# Nanobody changes against a putative bacterial endonuclease

The target is a putative endonuclease from bacteria.

Target sequence: MKTSYVYILTNKYRTTFYIGITSELTKRIAEHQLGKGSLFTAKYNLKYLIYYEEFLDIQQAIKREKQLKSWKKDWKIDLVKKKNPELKTIELI

Starting nanobody, numbered sequentially along the chain: QVQLVESGGRLVQTGGSLRLSCAASGDNFEDLDMGWFRQAPGKEREFVAAIMRGNGDTYYADSVAGRFTISRDNAKNTVALQMNSLKPEDTAIYYCAAEKSRVHGPPKPYWGQGTQVTVSS

The two are predicted to dock like this:
């Protein structure tokens, strides 16, 4: 059994959003925080986790990642705000 | 696997314009984040611009913002970099880059061979 995650990162000012997918959420977020997450996200300090969804079925996670990446910024913000209204950083233990 | 081939680099005068193109093959282009990096002699490779898959969000280095425009054409599997108001400081080899996300591990990077842009006084 492998749990998959679709997650949303943002920058300090919450103006830019990155959609990611991983089987190891805590490790992946730590990589982003060290600037090792992506060629493109490191330059914009896209390292603050504000949202994630958990999936038992990897194909559902892949479908969700694709869906969220196609969304407008405002739609992503609306989704996050349903559970995290102030777009605060989620700390993983 | 993804293969990236850049084209369009050449000599131009200061203040001129140039359009670079990058053709991608070997995978579903719509699943790739795309971008450009550049490297001047004796310097580290630096980020220039990126355009994300999906909604097509764009990002630019401060040094090129307002002068360069990145775009993608999913029907032709290409990404382009329109470079305006060129300066001698823009002289470099320009590399097309791509990333493909994966569930197990960080996104997988791919690089093109580079195309030379030279901006003369």
């Amino acid at each position: 059994m492998k749990t998959s995650y679709v997650y949303i990162l943002t920058n300090k000012y919450r103006t830019t959003f990155y959609i990611g997918i991983t089987s190891e959420l805590t490790k992946r977020i730590a990589e982003h925080q060290l600037g090792k997450g992506s060629l493109f996200t490191a330059k914009y300090n896209l390292k603050y986790l504000i949202y994630y969804e958990e999936f038992l079925d990897i194909q559902q996670a892949i479908k969700r990642e694709k869906q969220l990446k196609s969304w407008k910024k405002d739609w992503k913000i609306d989704l996050v705000k349903k559970k995290n209204p102030e777009l605060k950083t989620i700390e993983l233990i | 696997q993804v293969q990236l081939v850049e084209s369009g680099g050449r000599l131009v005068q200061t203040g001129g314009s140039l359009r670079l193109s990058c053709a991608a093959s070997g995978d579903n282009f719509e699943d790739l984040d795309m971008g450009w990096f550049r490297q001047a002699p004796g310097k580290e490779r630096e980020f220039v611009a990126a355009i994300m898959r999906g909604n097509g969000d764009t990002y630019y280095a401060d040094s090129v913002a307002g002068r360069f425009t990145i775009s993608r054409d999913n029907a032709k599997n290409t990404v382009a970099l329109q470079m305006n108001s060129l300066k001698p400081e823009d002289t470099a080899i320009y590399y097309c880059a791509a990333e493909k996300s994966r569930v197990h591990g960080p996104p997988k990077p791919y690089w093109g061979q580079g195309t030379q842009v030279t901006v003369s006084s």

Nothing here is measured: every structure is a prediction, and every outcome comes from comparing predicted interfaces.

## CDR1, CDR2 and their neighbours

Round 1. After D57E, the predicted affinity for the target is about the same. The binder's Asp57, in CDR2, only grazes the target's Lys76, and the longer glutamate does no more. Keeping the charge at such a marginal contact seems to matter little, and the starting design remains the parent.

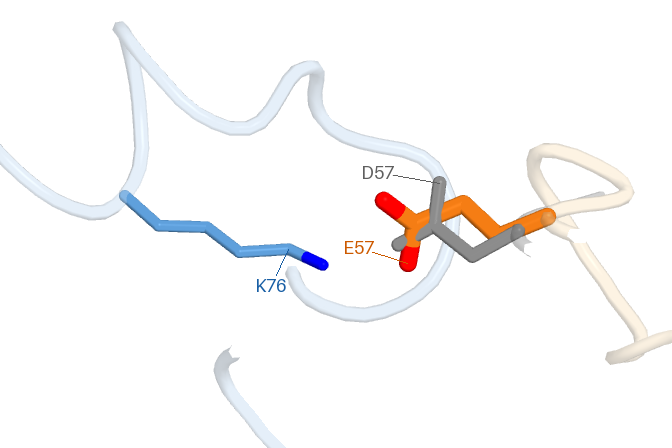
D57E beside the target's Lys76, with the old side chain in gray, the new one in orange and target residues in blue. The close-ups each come from a single predicted structure, whose polar contacts are dashed; some don't hold up in repeat predictions, and the text doesn't count them.

Round 2. Carrying D33N, the binder is expected to attach less firmly. Asp33 in CDR1 lies against the target's Phe40 and forms a salt bridge with its Lys69. Neutral asparagine keeps the packing but loses the bridge, while the binder's Phe37 loses contact with the target's Leu39. A new hydrogen bond from the binder's Ser101 to Lys69 apparently does not compensate. Asp33 stays.

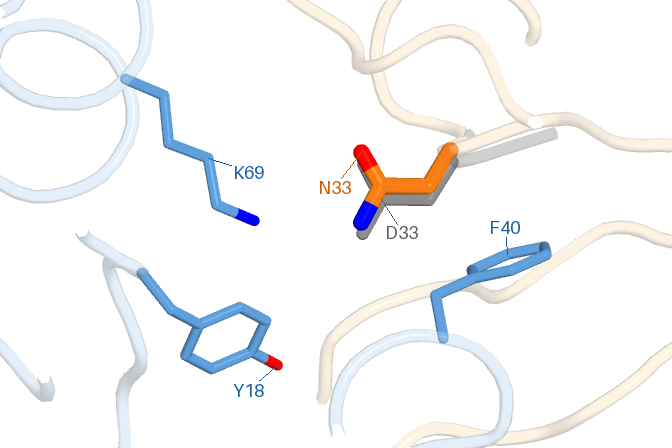
D33N with the target's Tyr18, Phe40 and Lys69.

Round 3. The R53Y and P109L variant's predicted engagement with the target remains roughly steady. In CDR2, Arg53 makes a salt bridge to the target's Glu65 but also crowds the like charge of its Lys69. Tyrosine gives up both attraction and repulsion and still rests on Lys69, so the effects may cancel. In CDR3, Leu109 covers the target's Leu39 as proline did. The binder's Asp33 also loses its salt bridge. Neither change is kept.

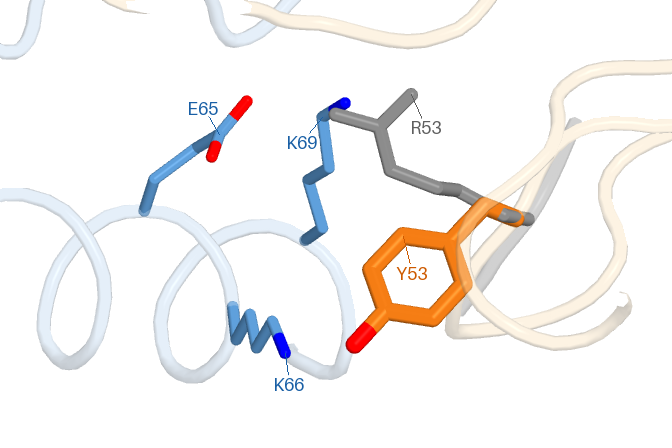
R53Y with the target's Glu65, Lys66 and Lys69.

Round 4. After G35D and Y59N, the modelled affinity is lower. Gly35 in CDR1 only brushes the target's Phe40, and aspartate puts a charge near the hydrophobic Leu39 with little contact in return. In CDR2, Tyr59 lies against the target's Thr16 and Tyr44, whereas asparagine meets Phe40 and Tyr44. The binder's Asp33, Phe37 and Phe47 all come off Phe40. Either the new charge or the missing ring could be responsible, and both changes are dropped.

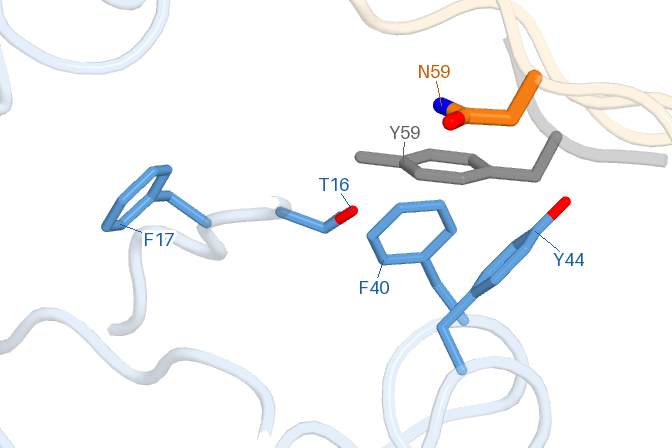
Y59N with the target's Thr16, Phe17, Phe40 and Tyr44.

Round 5. With D31F, the binder is predicted to hold the target less firmly. Asp31 in CDR1 forms a salt bridge with Lys66 on a target helix. Phenylalanine cannot pair with that charge and hardly reaches the lysine, which probably explains the loss. The parent is unchanged.

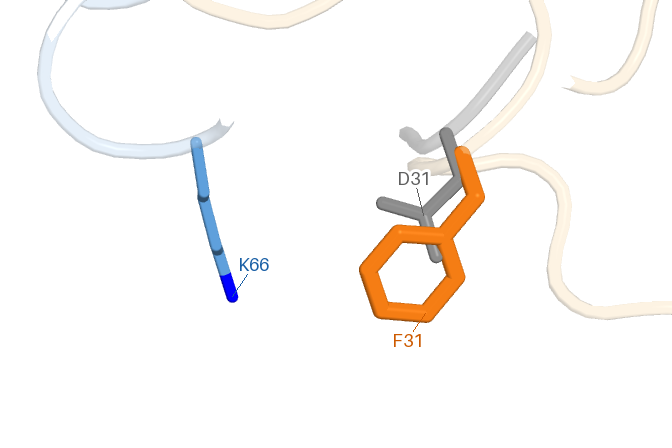
D31F beside the target's Lys66.

Round 6. The G54H variant's engagement likely fades, according to the model. Gly54 in CDR2 sits lightly beside the target's Lys69 and Ser70. Histidine adds packing against Ser70, but the neighbouring binder residue, Asn55, loses its backbone-to-backbone hydrogen bond with Lys69. That bond may be worth more than the added contact, and glycine stays.

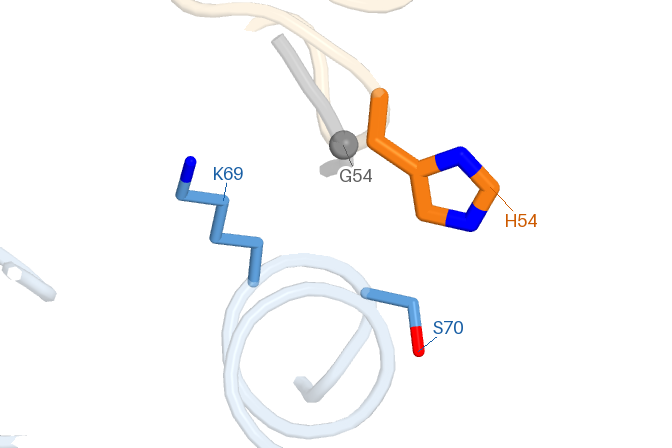
G54H with the target's Lys69 and Ser70.

Round 7. After Y59W, the predicted affinity is higher. Tryptophan keeps the tyrosine's contacts with the target's Thr16 and Tyr44, extends to its Tyr18, Phe40 and Leu46, and hydrogen bonds to the Phe40 backbone. A broad ring with an NH donor appears well suited to this aromatic patch. Nearby, the binder's Asp57 gains a salt bridge to the target's Lys76, and Asn55 settles against the target's Ser70. This variant becomes the parent.

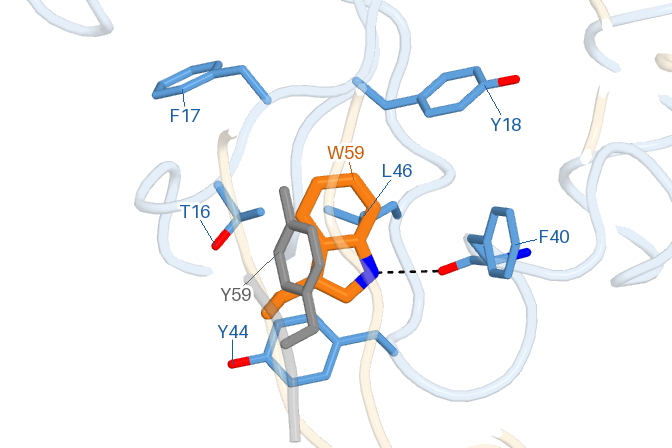
Y59W with the target's Thr16, Phe17, Tyr18, Phe40, Tyr44 and Leu46.

Round 8. Carrying G54Q, the binder is expected to attach less firmly. Like histidine, glutamine reaches the target's Ser70 and costs the binder's Asn55 its backbone bond to the target's Lys69. Asn55 also loses its own packing on Ser70. The shared pattern suggests that the loop needs glycine's small size or backbone freedom here, and the change is discarded.

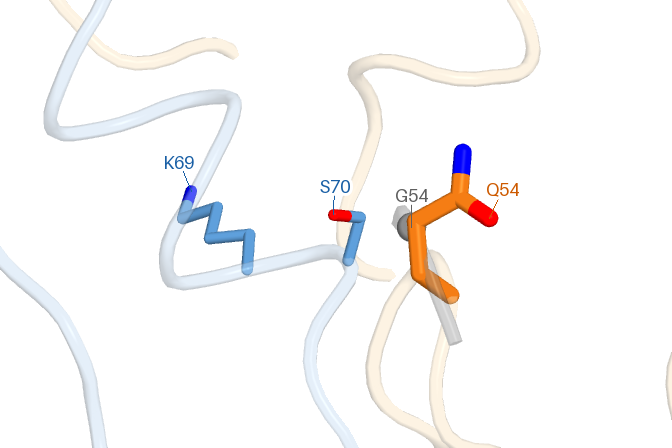
G54Q with the target's Lys69 and Ser70.

## Around the target's Ser38, Leu39 and Phe40

Round 9. The predicted engagement of the E99L and P107K variant fades sharply. In the parent's CDR3, Glu99 lies against the target's Ser38, Leu39 and Phe40, hydrogen bonding to Ser38 and the Leu39 backbone. Pro107 only skims the target's Tyr18, Arg28 and Gly37. The variant has no reliable placement on the target, so its contacts cannot be read. Leucine cannot make glutamate's side-chain hydrogen bonds, and lysine might repel Arg28, but the effects cannot be separated. Neither change is kept.

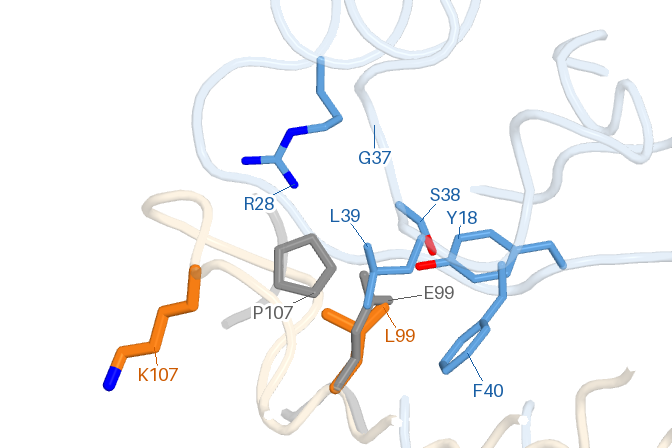
E99L and P107K laid onto the parent's pose, with the target's Tyr18, Arg28, Gly37, Ser38, Leu39 and Phe40.

Round 10. After G35I, the computed affinity is much higher. Where glycine offered almost nothing, isoleucine packs against the target's Leu39, plausibly filling a gap with a well-matched hydrophobic side chain. The binder's Pro107 also gains contact with the target's Ser38. The improvement comes even though the binder's Asp33, Phe37 and Ala50 stop packing against the target's Phe40. The parent now carries Y59W and G35I.

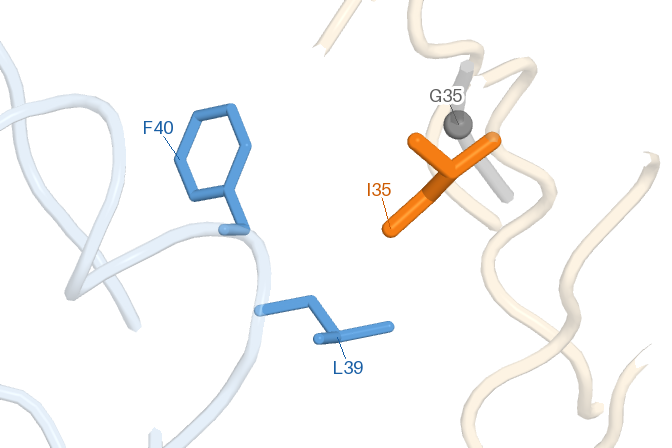
G35I with the target's Leu39 and Phe40.

Round 11. With E99F, the binder is predicted to attach far less firmly. The parent's Glu99 rests on the target's Ser38 and Leu39 and hydrogen bonds to the Leu39 backbone. With phenylalanine, as in the variant carrying Leu99, the model finds no convincing bound arrangement. This time position 99 changes alone, which suggests that it needs a hydrogen bond acceptor despite the hydrophobic surroundings. Glu99 stays.

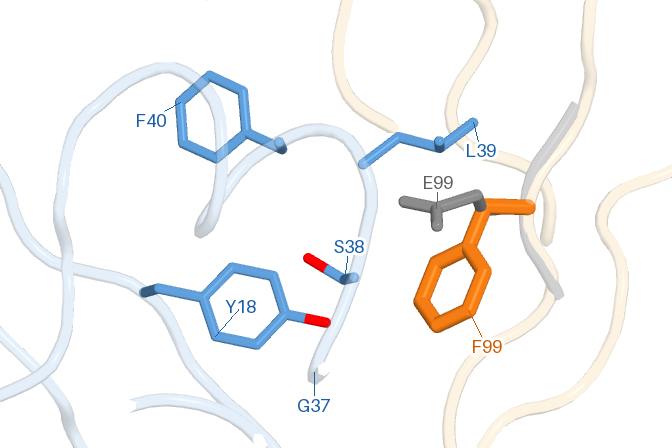
E99F laid onto the parent's pose, with the target's Tyr18, Gly37, Ser38, Leu39 and Phe40.

## The tip of CDR3

Round 12. The P106W variant's modelled engagement falls steeply. The binder's Pro106 lies against the target's Arg28. Tryptophan instead meets the target's Glu31 and Lys36, with a hydrogen bond to Glu31, while the binder's Pro107 leaves the target's Ser38. Given the new contacts, the size of the loss is hard to explain, though proline's rigidity may help shape the loop. The parent stands.

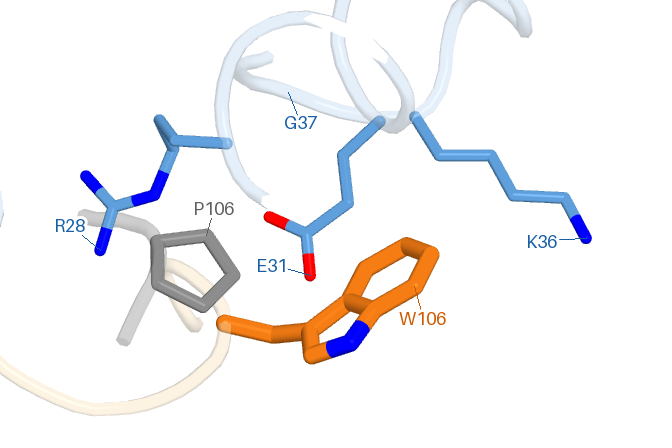
P106W with the target's Arg28, Glu31, Lys36 and Gly37.

Round 13. After R102P and V103F, the predicted affinity is much lower. The binder's Arg102 has little contact with the target, whereas proline packs against the target's Arg28 and bonds to it through the backbone. Val103 nestles among the target's Ile21, Thr22, Ser23 and Ile58, with backbone hydrogen bonds to Ser23. Phenylalanine keeps all of this and adds the target's Ser4. However, the binder's Ser101 loses its hydrogen bond to the target's Glu65, and Pro106 and Pro107 lose their earlier packing. Either change might distort the loop, and both are dropped.

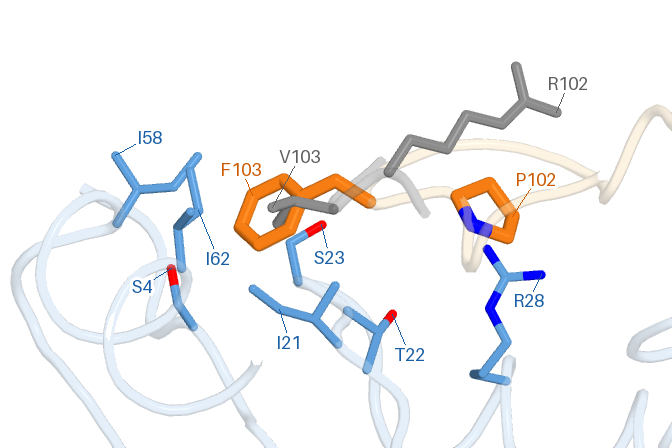
V103F and R102P with the target's Ser4, Ile21, Thr22, Ser23, Arg28, Ile58 and Ile62.

Round 14. Carrying S101F and V103N, the binder is expected to attach far less firmly. No trustworthy complex emerges, so only the parent's contacts offer clues. Phenylalanine cannot reproduce the hydrogen bond from Ser101 to the target's Glu65, and asparagine brings a polar amide to Val103's site between the target's Ile21 and Ile58. Either could be costly, and the parent is unchanged.

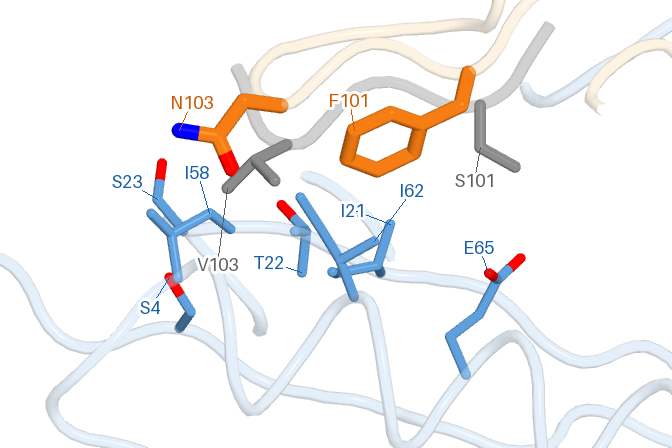
V103N and S101F with the target's Ser4, Ile21, Thr22, Ser23, Ile58, Ile62 and Glu65.

## Near the target's Lys69, Leu39 and Phe40

Round 15. The R53S and P109N variant's engagement likely intensifies in the model. Serine at binder position 53 gives up the salt bridge to the target's Glu65 and withdraws a positive charge from beside its Lys69, which it scarcely touches. In this parent, Pro109 only grazes the target's Leu39, and asparagine packs against it. Reduced repulsion or closer packing could each help, but round 3 also removed Arg53 without a gain, so charge relief alone is an uncertain explanation. Both changes join the parent.

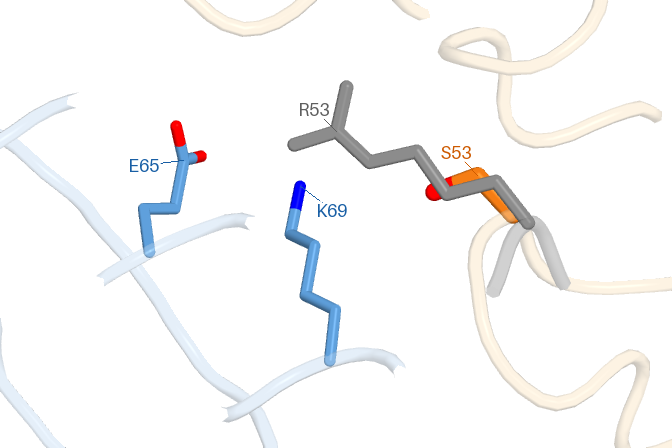
R53S with the target's Glu65 and Lys69.

Round 16. After I35G, the predicted affinity is much lower. Restoring glycine removes the isoleucine's packing against the target's Leu39, and the binder's Glu99 loses its packing there too. The binder's Asp33 and Phe37 return to the target's Phe40, and Asp33 regains its salt bridge with the target's Lys69, yet these evidently do not make up the difference. The reversal supports round 10, and Ile35 stays.

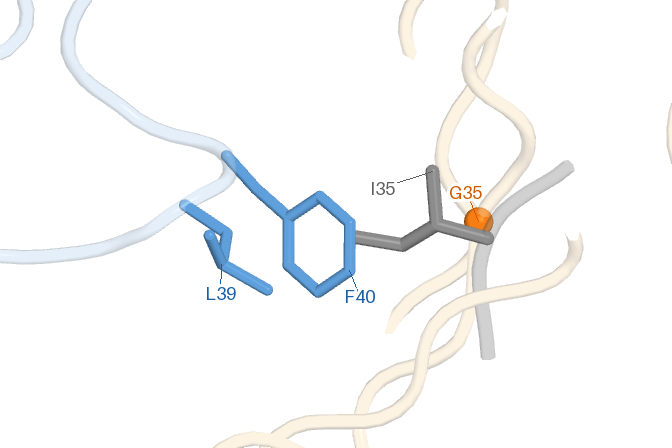
I35G with the target's Leu39 and Phe40.

Round 17. With M52F and G105T, the binder is predicted to hold the target far less firmly. In CDR2, phenylalanine lies against the target's Phe40 as methionine did. In CDR3, Gly105 brushes the target's Arg28, while threonine makes no consistent contact. The binder's Ala50 gains packing on Phe40, and Glu99 loses its packing on the target's Leu39. These small shifts do not readily account for so large a drop. Neither change is kept.

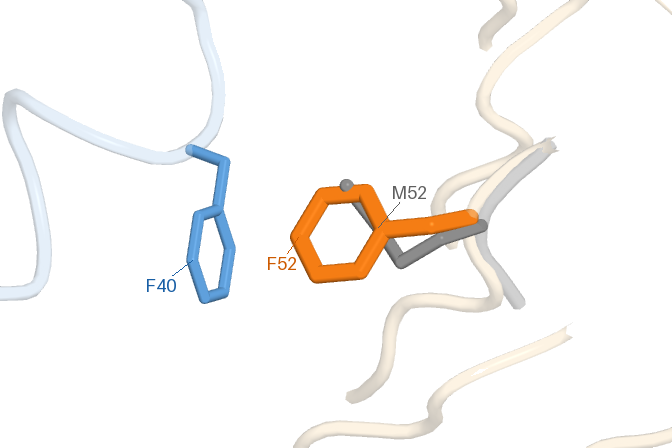
M52F beside the target's Phe40.

## The resulting design

The best design is the parent from round 15, carrying G35I, R53S, Y59W and P109N. Its interface is predicted with confidence, and its computed binding is far better than that of the starting design.

Final sequence: QVQLVESGGRLVQTGGSLRLSCAASGDNFEDLDMIWFRQAPGKEREFVAAIMSGNGDTWYADSVAGRFTISRDNAKNTVALQMNSLKPEDTAIYYCAAEKSRVHGPPKNYWGQGTQVTVSS

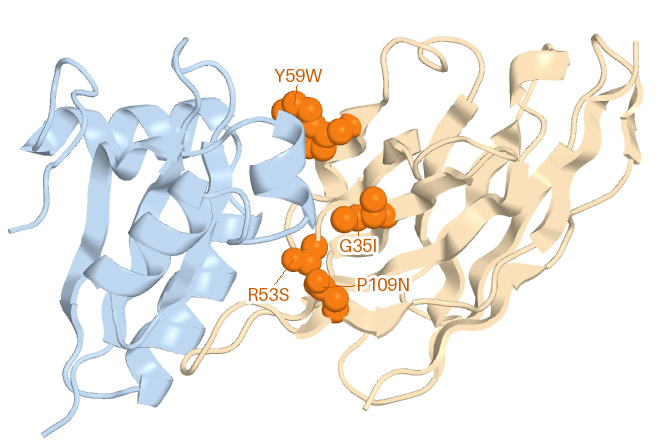
The whole final complex, with the target in pale blue, the binder in pale orange and the side chains that differ from the start as orange spheres.

## What this target wants from a binder

The predictions favor close cover of the target's Leu39, Phe40 and Tyr44. On the binder, that means hydrophobic isoleucine at 35 and a large aromatic, tryptophan, at 59, supported by Phe37, Phe47, Met52, Asn109 and Trp111. Ser53 and Asn109 are favored as a pair, with their separate contributions unknown.

They also favor keeping specific polar partners: acidic Asp31 for the target's Lys66, Glu99 for the target's Leu39 backbone, and Gly54, which appears to let Asn55 bond to the target's Lys69 backbone. Asp33 is preferred to asparagine in the starting design, although its salt bridge is absent from the final one. At the CDR3 tip, the best design retains Ser101 against the target's Glu65, compact hydrophobic Val103 among the target's Ile21, Ile58 and Ile62, and hydrogen bonds from Val103 and His104 to the target's Ser23.

The predictions argue against emptying binder position 35, placing hydrophobic side chains at 31 or 99, adding bulk at 54, or replacing Pro106 with tryptophan. Every variant touching positions 101 to 107 fares far worse, though most carry a second change, so extra contact at the CDR3 tip is a poor reason to disturb it.